Mutations in an antibody Fv against a glutaredoxin domain-containing protein

The target was a glutaredoxin domain-containing protein from Oceanobacillus.

Target sequence: MDNYDVIIYVSDNNQYCTKVVNLVKKYDVTYKIKNVTQNRDYMTEMQKKGVYGTPAMFVKGEKLSILGFQKERIHHTLRKVEN

Starting Fv, numbered sequentially along each chain: VH: QVQLVQSGAEVKKPGSSVKVSCKASGGTIRSYLISWVRQAPGQGLEWMGWIFLLEGKINYAQKFQGRVIITADESSNTAYMELNSLKSEDTAVYYCAKARKGAVGDGGLLEPNPFNIWGQGTMVTVSS VL: DIVLTQTPLSLPVSLGDQASISCRSSQSLVHSDGDTQLHWYLQKPGQSPKLLIYKVSDRFSGVPDRFSGSGSGTDFTLKISRVEAEDLGVYFCSQTLQTTSITFGAGTKLELK

Co-folded model of the target and the binder:
């Protein structure tokens, strides 16, 4: 989370990854997309954090990741770090 | 709440230079794409360039290439715009503005985002 | 550079009127991600510009729903359903499709008759 508000691990051909990214775009946050299908180092990185599925969202200042398209939880979490 | 506060008005002679500051509060300027936009009296808006420290990138509008220098200092959370070889046509209000945050990538991918936070403006008057 | 042509340059209104402002681009503003990079700003007298609408039709946070944007490709419209005194000022369209050559329209001054 060094220079980013949000990190999103995604995989190819996953409609829920698209939904999470589109939701995050609505907030004034800096986000980095890490595609685990296209880069195996991202898969290893994600699994070292204890996460084995996509989409997985990590937010600066939050201890727990948000797994899947949890719209209300994403909204509340991003409102805290926006701007 | 994020704010951009600019330095005060300046009166300059033709041929001199001006350096306008833009201090961010409520956020970290390293993570912002900061543009400089000017407005001559009674005229429209003219984009001058931007700096994005997070990706290490600077771009200048072609009209100002060679006359404008845009910098930022992380330790003071401040961006700067310096305009050299001033002419009377450079009389304007100079704004700094932050683009909405967006995606960042290893190759410096920049989303083409609009300016959601503006400084209050700095009047620069160039007269003999 | 992408040229944005606004019409009219001056729009006299009475409070409560509907207002319509046009912006035409010299080329398509559709980005490869499918979004259209046309934005509207309002500059009230003596103030900095403020973001009003982005990506053609998305209202920025806190913008009243009497403001709406529409359009496609090269032709765009900003509408105000019922003008209030706080809406007076200069409206600018802007494109960010070319992030190394950002441009603005000349502005439309919304003013009382």
């Amino acid at each position: 989370m060094d220079n980013y508000d949000v990190i999103i691990y995604v995989s190819d051909n996953n409609q829920y990854c698209t939904k999470v990214v589109n939701l995050v775009k609505k907030y004034d946050v800096t986000y980095k997309i890490k595609n685990v299908t296209q880069n195996r180092d991202y898969m290893t990185e994600m699994q070292k954090k204890g996460v084995y599925g996509t989409p997985a969202m990590f937010v600066k200042g939050e201890k727990l990741s948000i797994l899947g398209f949890q719209k209300e939880r994403i909204h509340h979490t991003l409102r805290k770090v926006e701007n | 709440q994020v704010q951009l506060v600019q330095s005060g008005a300046e009166v300059k002679k033709p041929g001199s230079s001006v350096k306008v500051s833009c201090k961010a509060s409520g956020g970290t300027i390293r993570s912002y794409l900061i543009s400089w936009v000017r407005q001559a009296p009674g005229q429209g808006l003219e984009w001058m360039g931007w700096i994005f420290l997070l990706e290490g990138k600077i771009n200048y509008a072609q009209k100002f290439q060679g006359r404008v220098i845009i910098t930022a200092d992380e330790s003071s959370n401040t961006a700067y715009m310096e305009l050299n070889s001033l002419k009377s046509e450079d009389t304007a209000v100079y704004y700094c503005a932050k683009a909405r945050k967006g995606a960042v990538g290893d190759g410096g991918l920049l989303e083409p985002n609009p300016f959601n936070i503006w400084g209050q403006g700095t009047m620069v008057t160039v007269s003999s | 550079d992408i040229v944005l042509t606004q019409t009219p340059l001056s729009l006299p209104v009475s409070l409560g009127d509907q207002a319509s402002i046009s912006c035409r681009s010299s080329q398509s503003l559709v980005h490869s991600d499918g979004d259209t990079q046309l934005h509207w700003y309002l500059q009230k007298p003596g103030q900095s510009p403020k973001l009003l609408i982005y990506k053609v039709s998305d209202r920025f946070s806190g913008v009243p729903d009497r403001f709406s944007g529409s359009g496609s490709g090269t032709d765009f419209t900003l509408k105000i359903s019922r003008v209030e005194a706080e809406d007076l000022g200069v409206y600018f369209c802007s494109q960010t499709l070319q992030t190394t050559s950002i441009t603005f329209g000349a502005g439309t001054k919304l003013e009382l008759k």

All structures and outcomes here were computed, and no affinity was measured.

Round 1 combined VH K101I and G102I in CDR-H3. Lys101 had formed a salt bridge with target Asp5 and packed along Asp28 to Thr30, while Gly102 made backbone hydrogen bonds with target Val29 and Tyr31. The pair was a neutral change for predicted binding and was not kept. The pose shifted, leaving Ile101 on target Thr30 and Ile102 on Tyr31, so new contacts may have offset those lost.

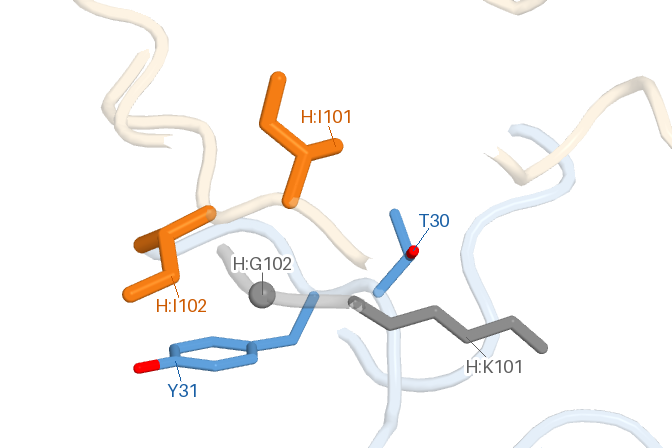
VH K101I and G102I beside target Thr30 and Tyr31, with the old binder overlaid on the new pose, old side chains gray, new ones orange and target residues blue. These views use one predicted model apiece and draw its polar contacts as dashes; only those that persist from model to model count as bonds in the text.

Round 2 tried VH L54E, at a CDR-H2 leucine resting on target Asn3, with G102R. The predicted consequence was greatly weakened binding. No reliable pose emerged, leaving the cause uncertain, though arginine may have crowded the backbone pairing that glycine allowed.

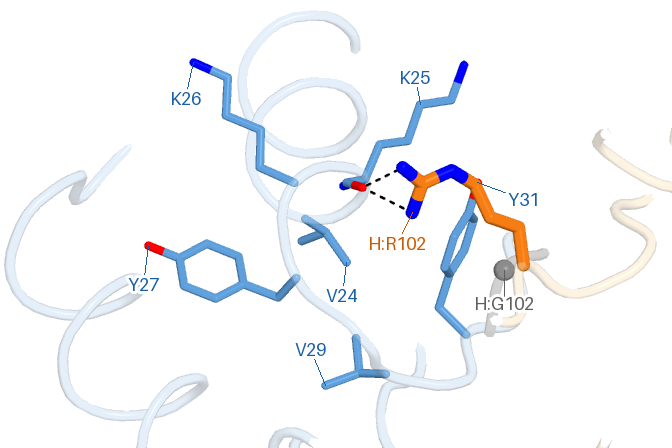
VH G102R with target Val24 to Tyr27, Val29 and Tyr31.

Round 3 paired VH L54Y with K98R, replacing a lysine that formed a salt bridge with target Asp28. Set against the working design, the variant's predicted affinity came out far behind. Arginine preserved the charge, but the complex could not be modelled with confidence, and neither mutation could be singled out.

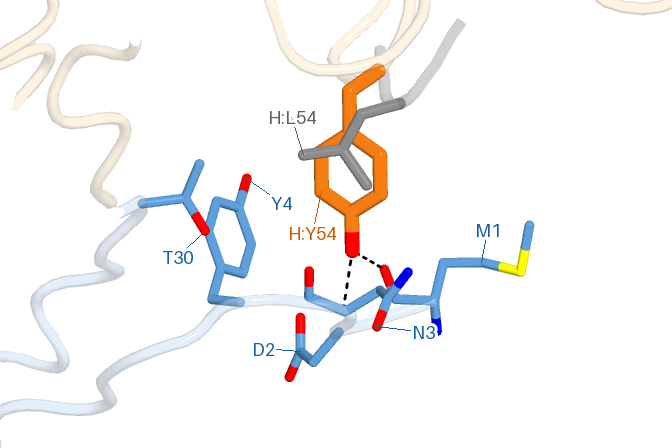
VH L54Y with target Met1 to Tyr4 and Thr30.

Round 4 made VH A103F and D106E. Ala103 had lain against target Tyr31, and Asp106 had formed a salt bridge with target Lys32. Placed in the working design, these mutations shifted predicted binding favorably, and both were carried forward. Phe103 reached target Ile33 as well as Tyr31, while Glu106 held no lasting contact. Wider hydrophobic coverage plausibly outweighed the lost salt bridge, although the mutations were not tried separately.

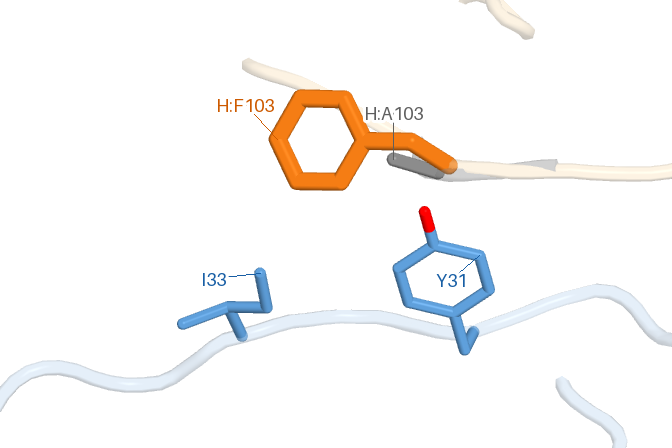
VH A103F with target Tyr31 and Ile33.

Round 5 combined VH K101N, at the lysine paired with target Asp5, and V104P. Val104 had packed on target Tyr4 and bonded to the Tyr31 backbone. If tested, this variant would be expected to fall behind the working design. Asn101 lost the salt bridge, Pro104 only grazed target Ile33, and both VH Gly102 and Pro104 lacked the earlier backbone bonds to Tyr31. Proline has no amide hydrogen to donate, which probably hindered pairing with the target strand.

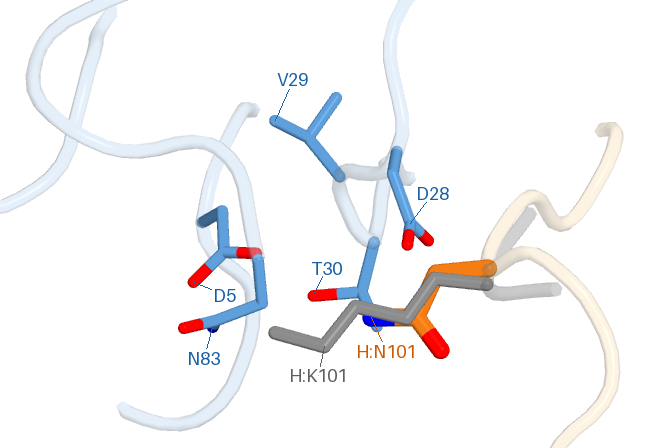
VH K101N with target Asp5, Asp28 to Thr30 and Asn83.

Round 6 introduced VH G26E and R30Y in CDR-H1. Gly26 had no persistent contact, and Arg30 by then only brushed target Asn3. The change was neutral for predicted binding and was not retained. Tyr30 settled against Asn3 while Glu26 stayed unengaged, suggesting that this edge of the interface contributed little.

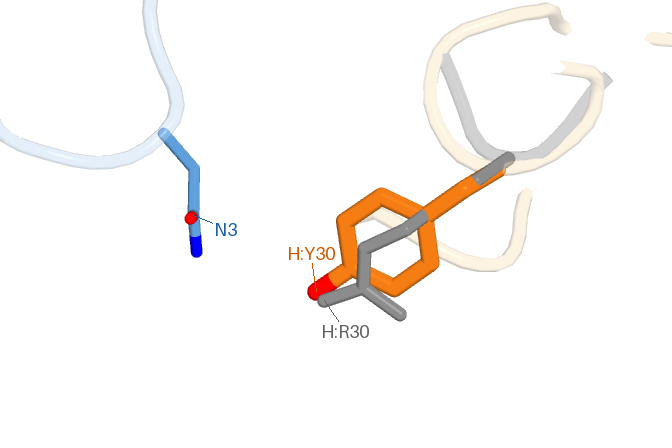
VH R30Y beside target Asn3.

Round 7 made VH R100P and E111R. Arg100 had hydrogen-bonded to the backbone of target Lys25 and Lys26, and Glu111 lightly touched target Tyr31. The computed consequence was much weaker binding, with no dependable pose. Proline removed a side-chain donor, and Arg111 brought positive charge toward a lysine-rich surface; either might have contributed.

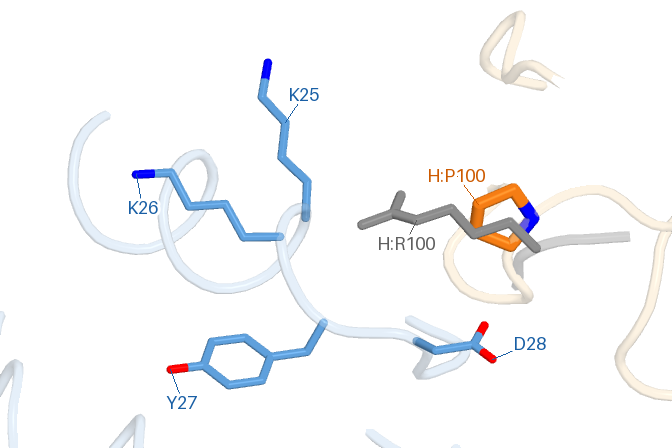
VH R100P with target Lys25 to Asp28.

Round 8 changed the same arginine and the neighboring lysine, partner of target Asp5, through VH R100F and K101Q. Predicted affinity came out behind the working design. Phe100 packed on target Tyr27 and Asp28, while Gln101 bonded to the target Lys25 backbone and left Asp5. VH Gly102 also lost its bond to target Val29. The new packing apparently could not replace those polar contacts.

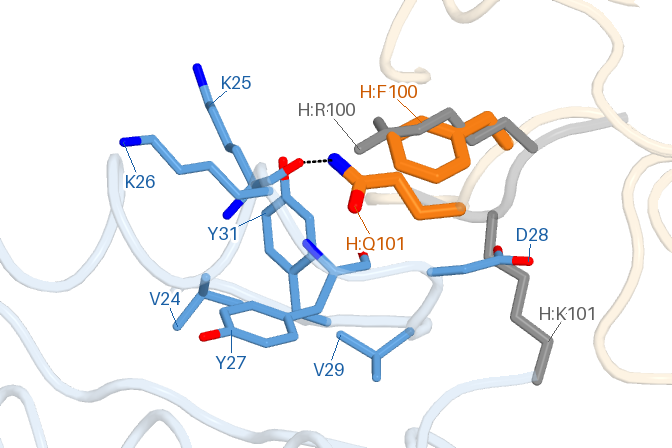
VH R100F and K101Q with target Val24 to Val29 and Tyr31.

Round 9 joined VH G102E, at the glycine paired with the target backbone, to L110F, at a leucine with no regular contact. In the working design, they shifted predicted binding very unfavorably. The pose was too uncertain to interpret, though a side chain at VH position 102 may again have disturbed the pairing.

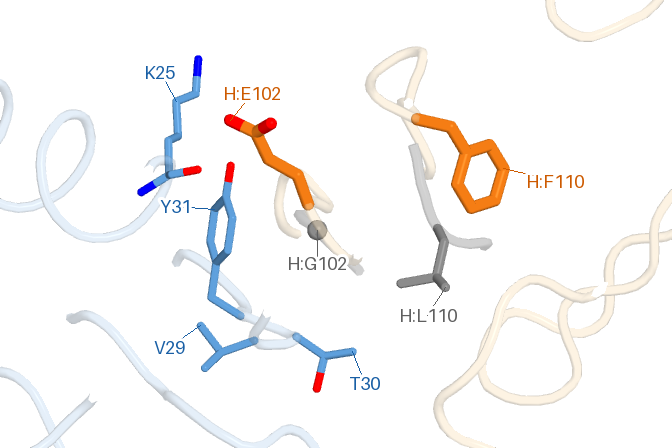
VH G102E and L110F with target Lys25 and Val29 to Tyr31.

Round 10 made VH Y32K and E111V. Tyr32 had rested on the target's C-terminal Asn83, and Glu111 had skimmed target Tyr31. In a test, this variant would be expected to trail the working design. Neither new residue held a contact, so losing the aromatic ring against Asn83 was a possible cause.

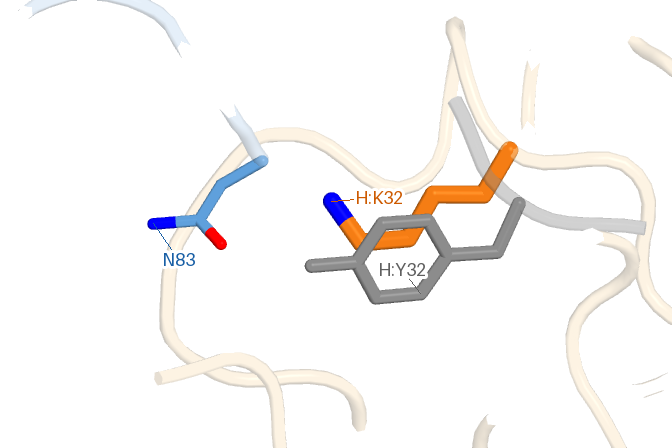
VH Y32K beside target Asn83.

Round 11 combined VH R100K, at the arginine bonded to the backbone of target Lys25 and Lys26, with I117Y, where isoleucine had no stable contact. Together they were a large improvement for predicted binding and entered the working design. Lys100 bonded to the backbone of target Lys25 and Tyr27, Tyr117 lightly touched target Asp28 and Asn83, and VL Asp35 gained a salt bridge with target Lys25. Lysine's compact charged tip may have fitted the carbonyls at this helix end better, but its contribution was not isolated.

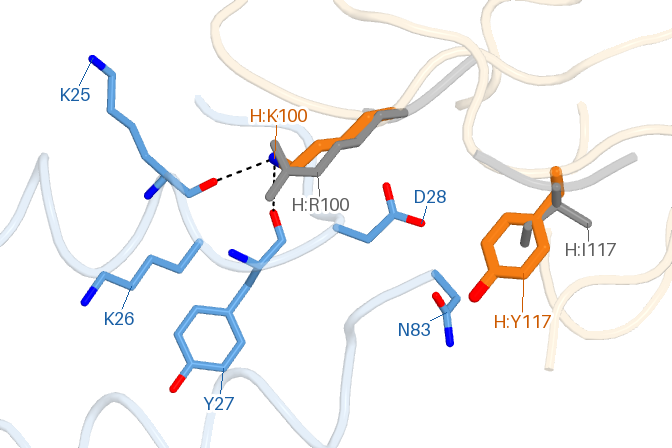
VH R100K and I117Y with target Lys25 to Asp28 and Asn83.

Round 12 tried VH K101S and N116I. Lys101 still paired with target Asp5, and Asn116 hydrogen-bonded to target Asp28. The predicted consequence was weakened binding. Ser101 added a hydrogen bond to Asp28 but lost Asp5 and Asn83, and Ile116 hardly reached Asp28. These acidic residues seemed better served by the original charged and polar partners.

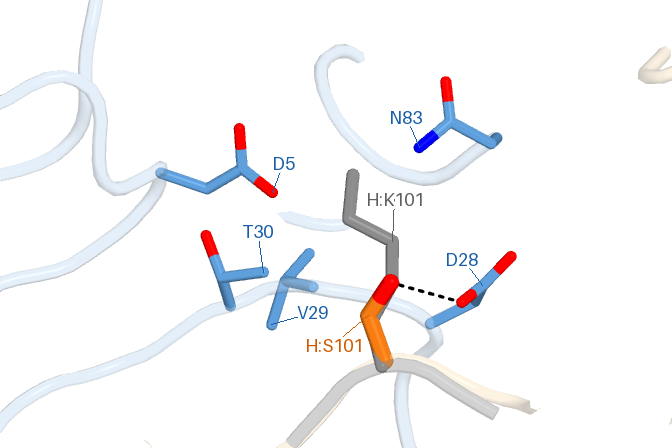
VH K101S with target Asp5, Asp28 to Thr30 and Asn83.

Round 13 made VH L54S and F103N. Leu54 had covered target Asn3 and Tyr4, and Phe103 target Tyr31 and Ile33. The variant's modelled affinity came out far behind. Ser54 scarcely met Tyr4, and Asn103 bonded to Tyr31 but lost Ile33. The pose moved, breaking the salt bridge from VH Lys98 to target Asp28. Smaller polar side chains probably made poor substitutes for hydrophobic packing.

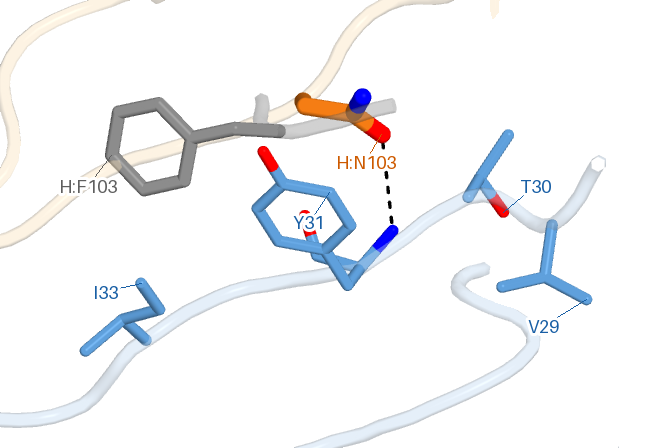
VH F103N with target Val29 to Tyr31 and Ile33.

Round 14 paired VH R30S, at the arginine brushing target Asn3, with G102V. They shifted predicted binding sharply downward, and no trustworthy pose was found. Since VH position 30 had tolerated tyrosine, replacing the backbone-paired glycine was the likelier cause.

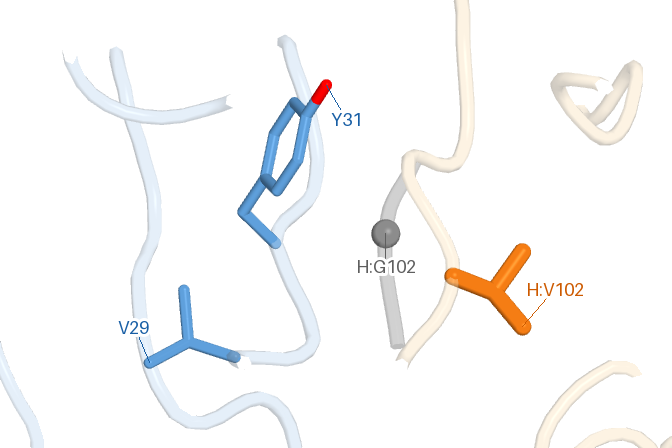
VH G102V with target Val29 and Tyr31.

Round 15 combined VH G27H, at a glycine just touching target Asn83, with V104W, at the valine against target Tyr4 and Tyr31. If tested, the variant would be expected to finish far behind the working design. Yet His27 hydrogen-bonded to Asn83, and Trp104 kept valine's contacts while adding target Thr30. The contacts did not explain the result.

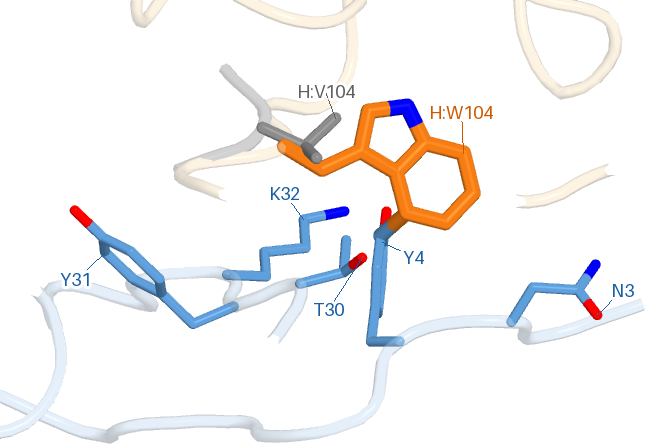
VH V104W with target Asn3, Tyr4 and Thr30 to Lys32.

Round 16 introduced VH L54P, at the leucine on target Asn3 and Tyr4, together with G102V. This was a large setback for predicted binding. Pro54 retained its packing, but Val102 kept only the backbone bond to target Tyr31. VH Lys100 lost its backbone partners, VH Lys101 lost target Asp5, and VH Arg30 came near the like-charged target Lys60. Valine may have displaced the loop from its anchors.

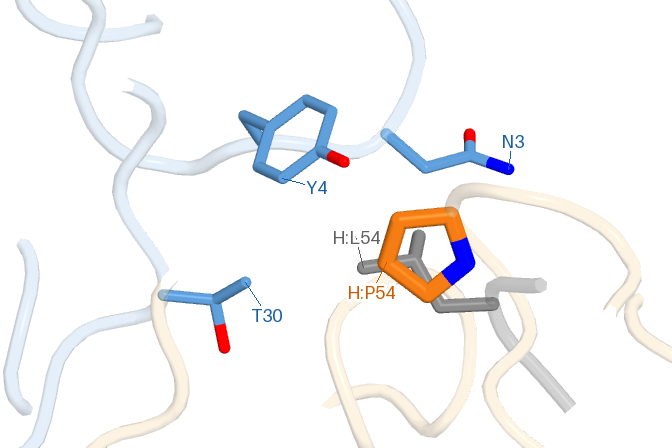
VH L54P with target Asn3, Tyr4 and Thr30.

Round 17 made VH K101I and G102D, at the residues holding target Asp5 and the Val29 and Tyr31 backbone. The predicted consequence was severely weakened binding, without a credible pose. Aspartate perhaps could not supply the packing that Ile102 had found in round 1, although the working design had also changed since then.

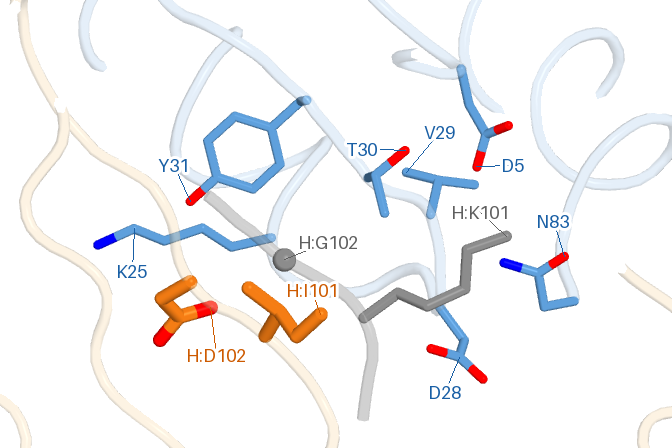
VH K101I and G102D with target Asp5, Lys25, Asp28 to Tyr31 and Asn83.

Round 18 combined VH F103L and G105E. Phe103 had packed on target Tyr31 and Ile33, and the Gly105 backbone had bonded to target Lys32. Predicted affinity came out ahead of the working design, and both mutations were kept. Leu103 touched Tyr31, Lys32 and Ile33, while Glu105 formed no lasting contact. Leucine may have fitted the strand more closely, though glutamate could also have helped through general attraction to nearby lysines.

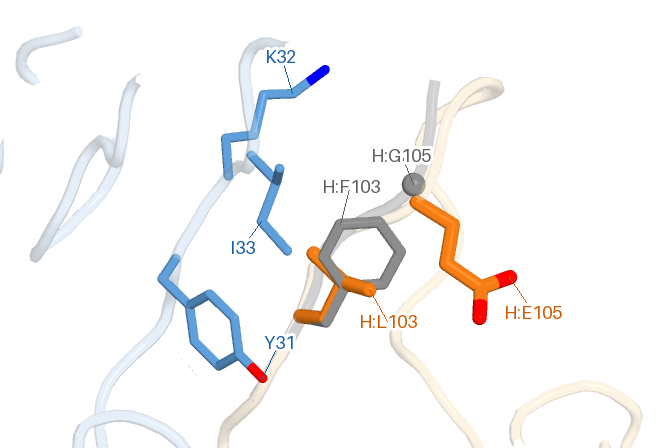
VH F103L and G105E with target Tyr31 to Ile33.

That variant was the best overall, with a confidently modelled interface and predicted binding far better than at the start. It carried VH R100K, A103L, G105E, D106E and I117Y.

Final design: VH: QVQLVQSGAEVKKPGSSVKVSCKASGGTIRSYLISWVRQAPGQGLEWMGWIFLLEGKINYAQKFQGRVIITADESSNTAYMELNSLKSEDTAVYYCAKAKKGLVEEGGLLEPNPFNYWGQGTMVTVSS VL: DIVLTQTPLSLPVSLGDQASISCRSSQSLVHSDGDTQLHWYLQKPGQSPKLLIYKVSDRFSGVPDRFSGSGSGTDFTLKISRVEAEDLGVYFCSQTLQTTSITFGAGTKLELK

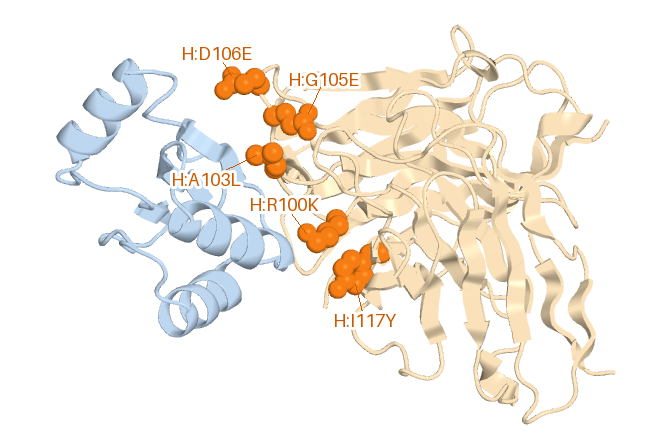
The final complex, with the target pale blue, the binder pale orange and side chains that differ from the start shown as orange spheres.

The predictions favored a CDR-H3 paired with the target backbone from Val29 to Tyr31, using VH Gly102 and Val104, with a hydrophobic residue such as leucine at VH position 103 covering target Tyr31 to Ile33. Around that core they favored VH Lys100 at the target Lys25 and Tyr27 backbone, VH Lys101 at target Asp5, VH Lys98 and Asn116 at target Asp28, and VL Asp35 at target Lys25. At the edges, the best design kept VH Leu54 on target Asn3 and Tyr4, and VH Tyr32 on target Asn83. The salt bridge to target Lys32 appeared dispensable.

Every mutation came in a pair, so individual preferences remain inferences. On that basis, the predictions argued against replacing VH Gly102, removing the positive charge at VH position 100 or 101, or changing VH Leu54; only the double isoleucine variant broke even among these, and it did so in a shifted pose. They also disfavored a small polar residue at VH position 103 and proline or tryptophan at VH position 104.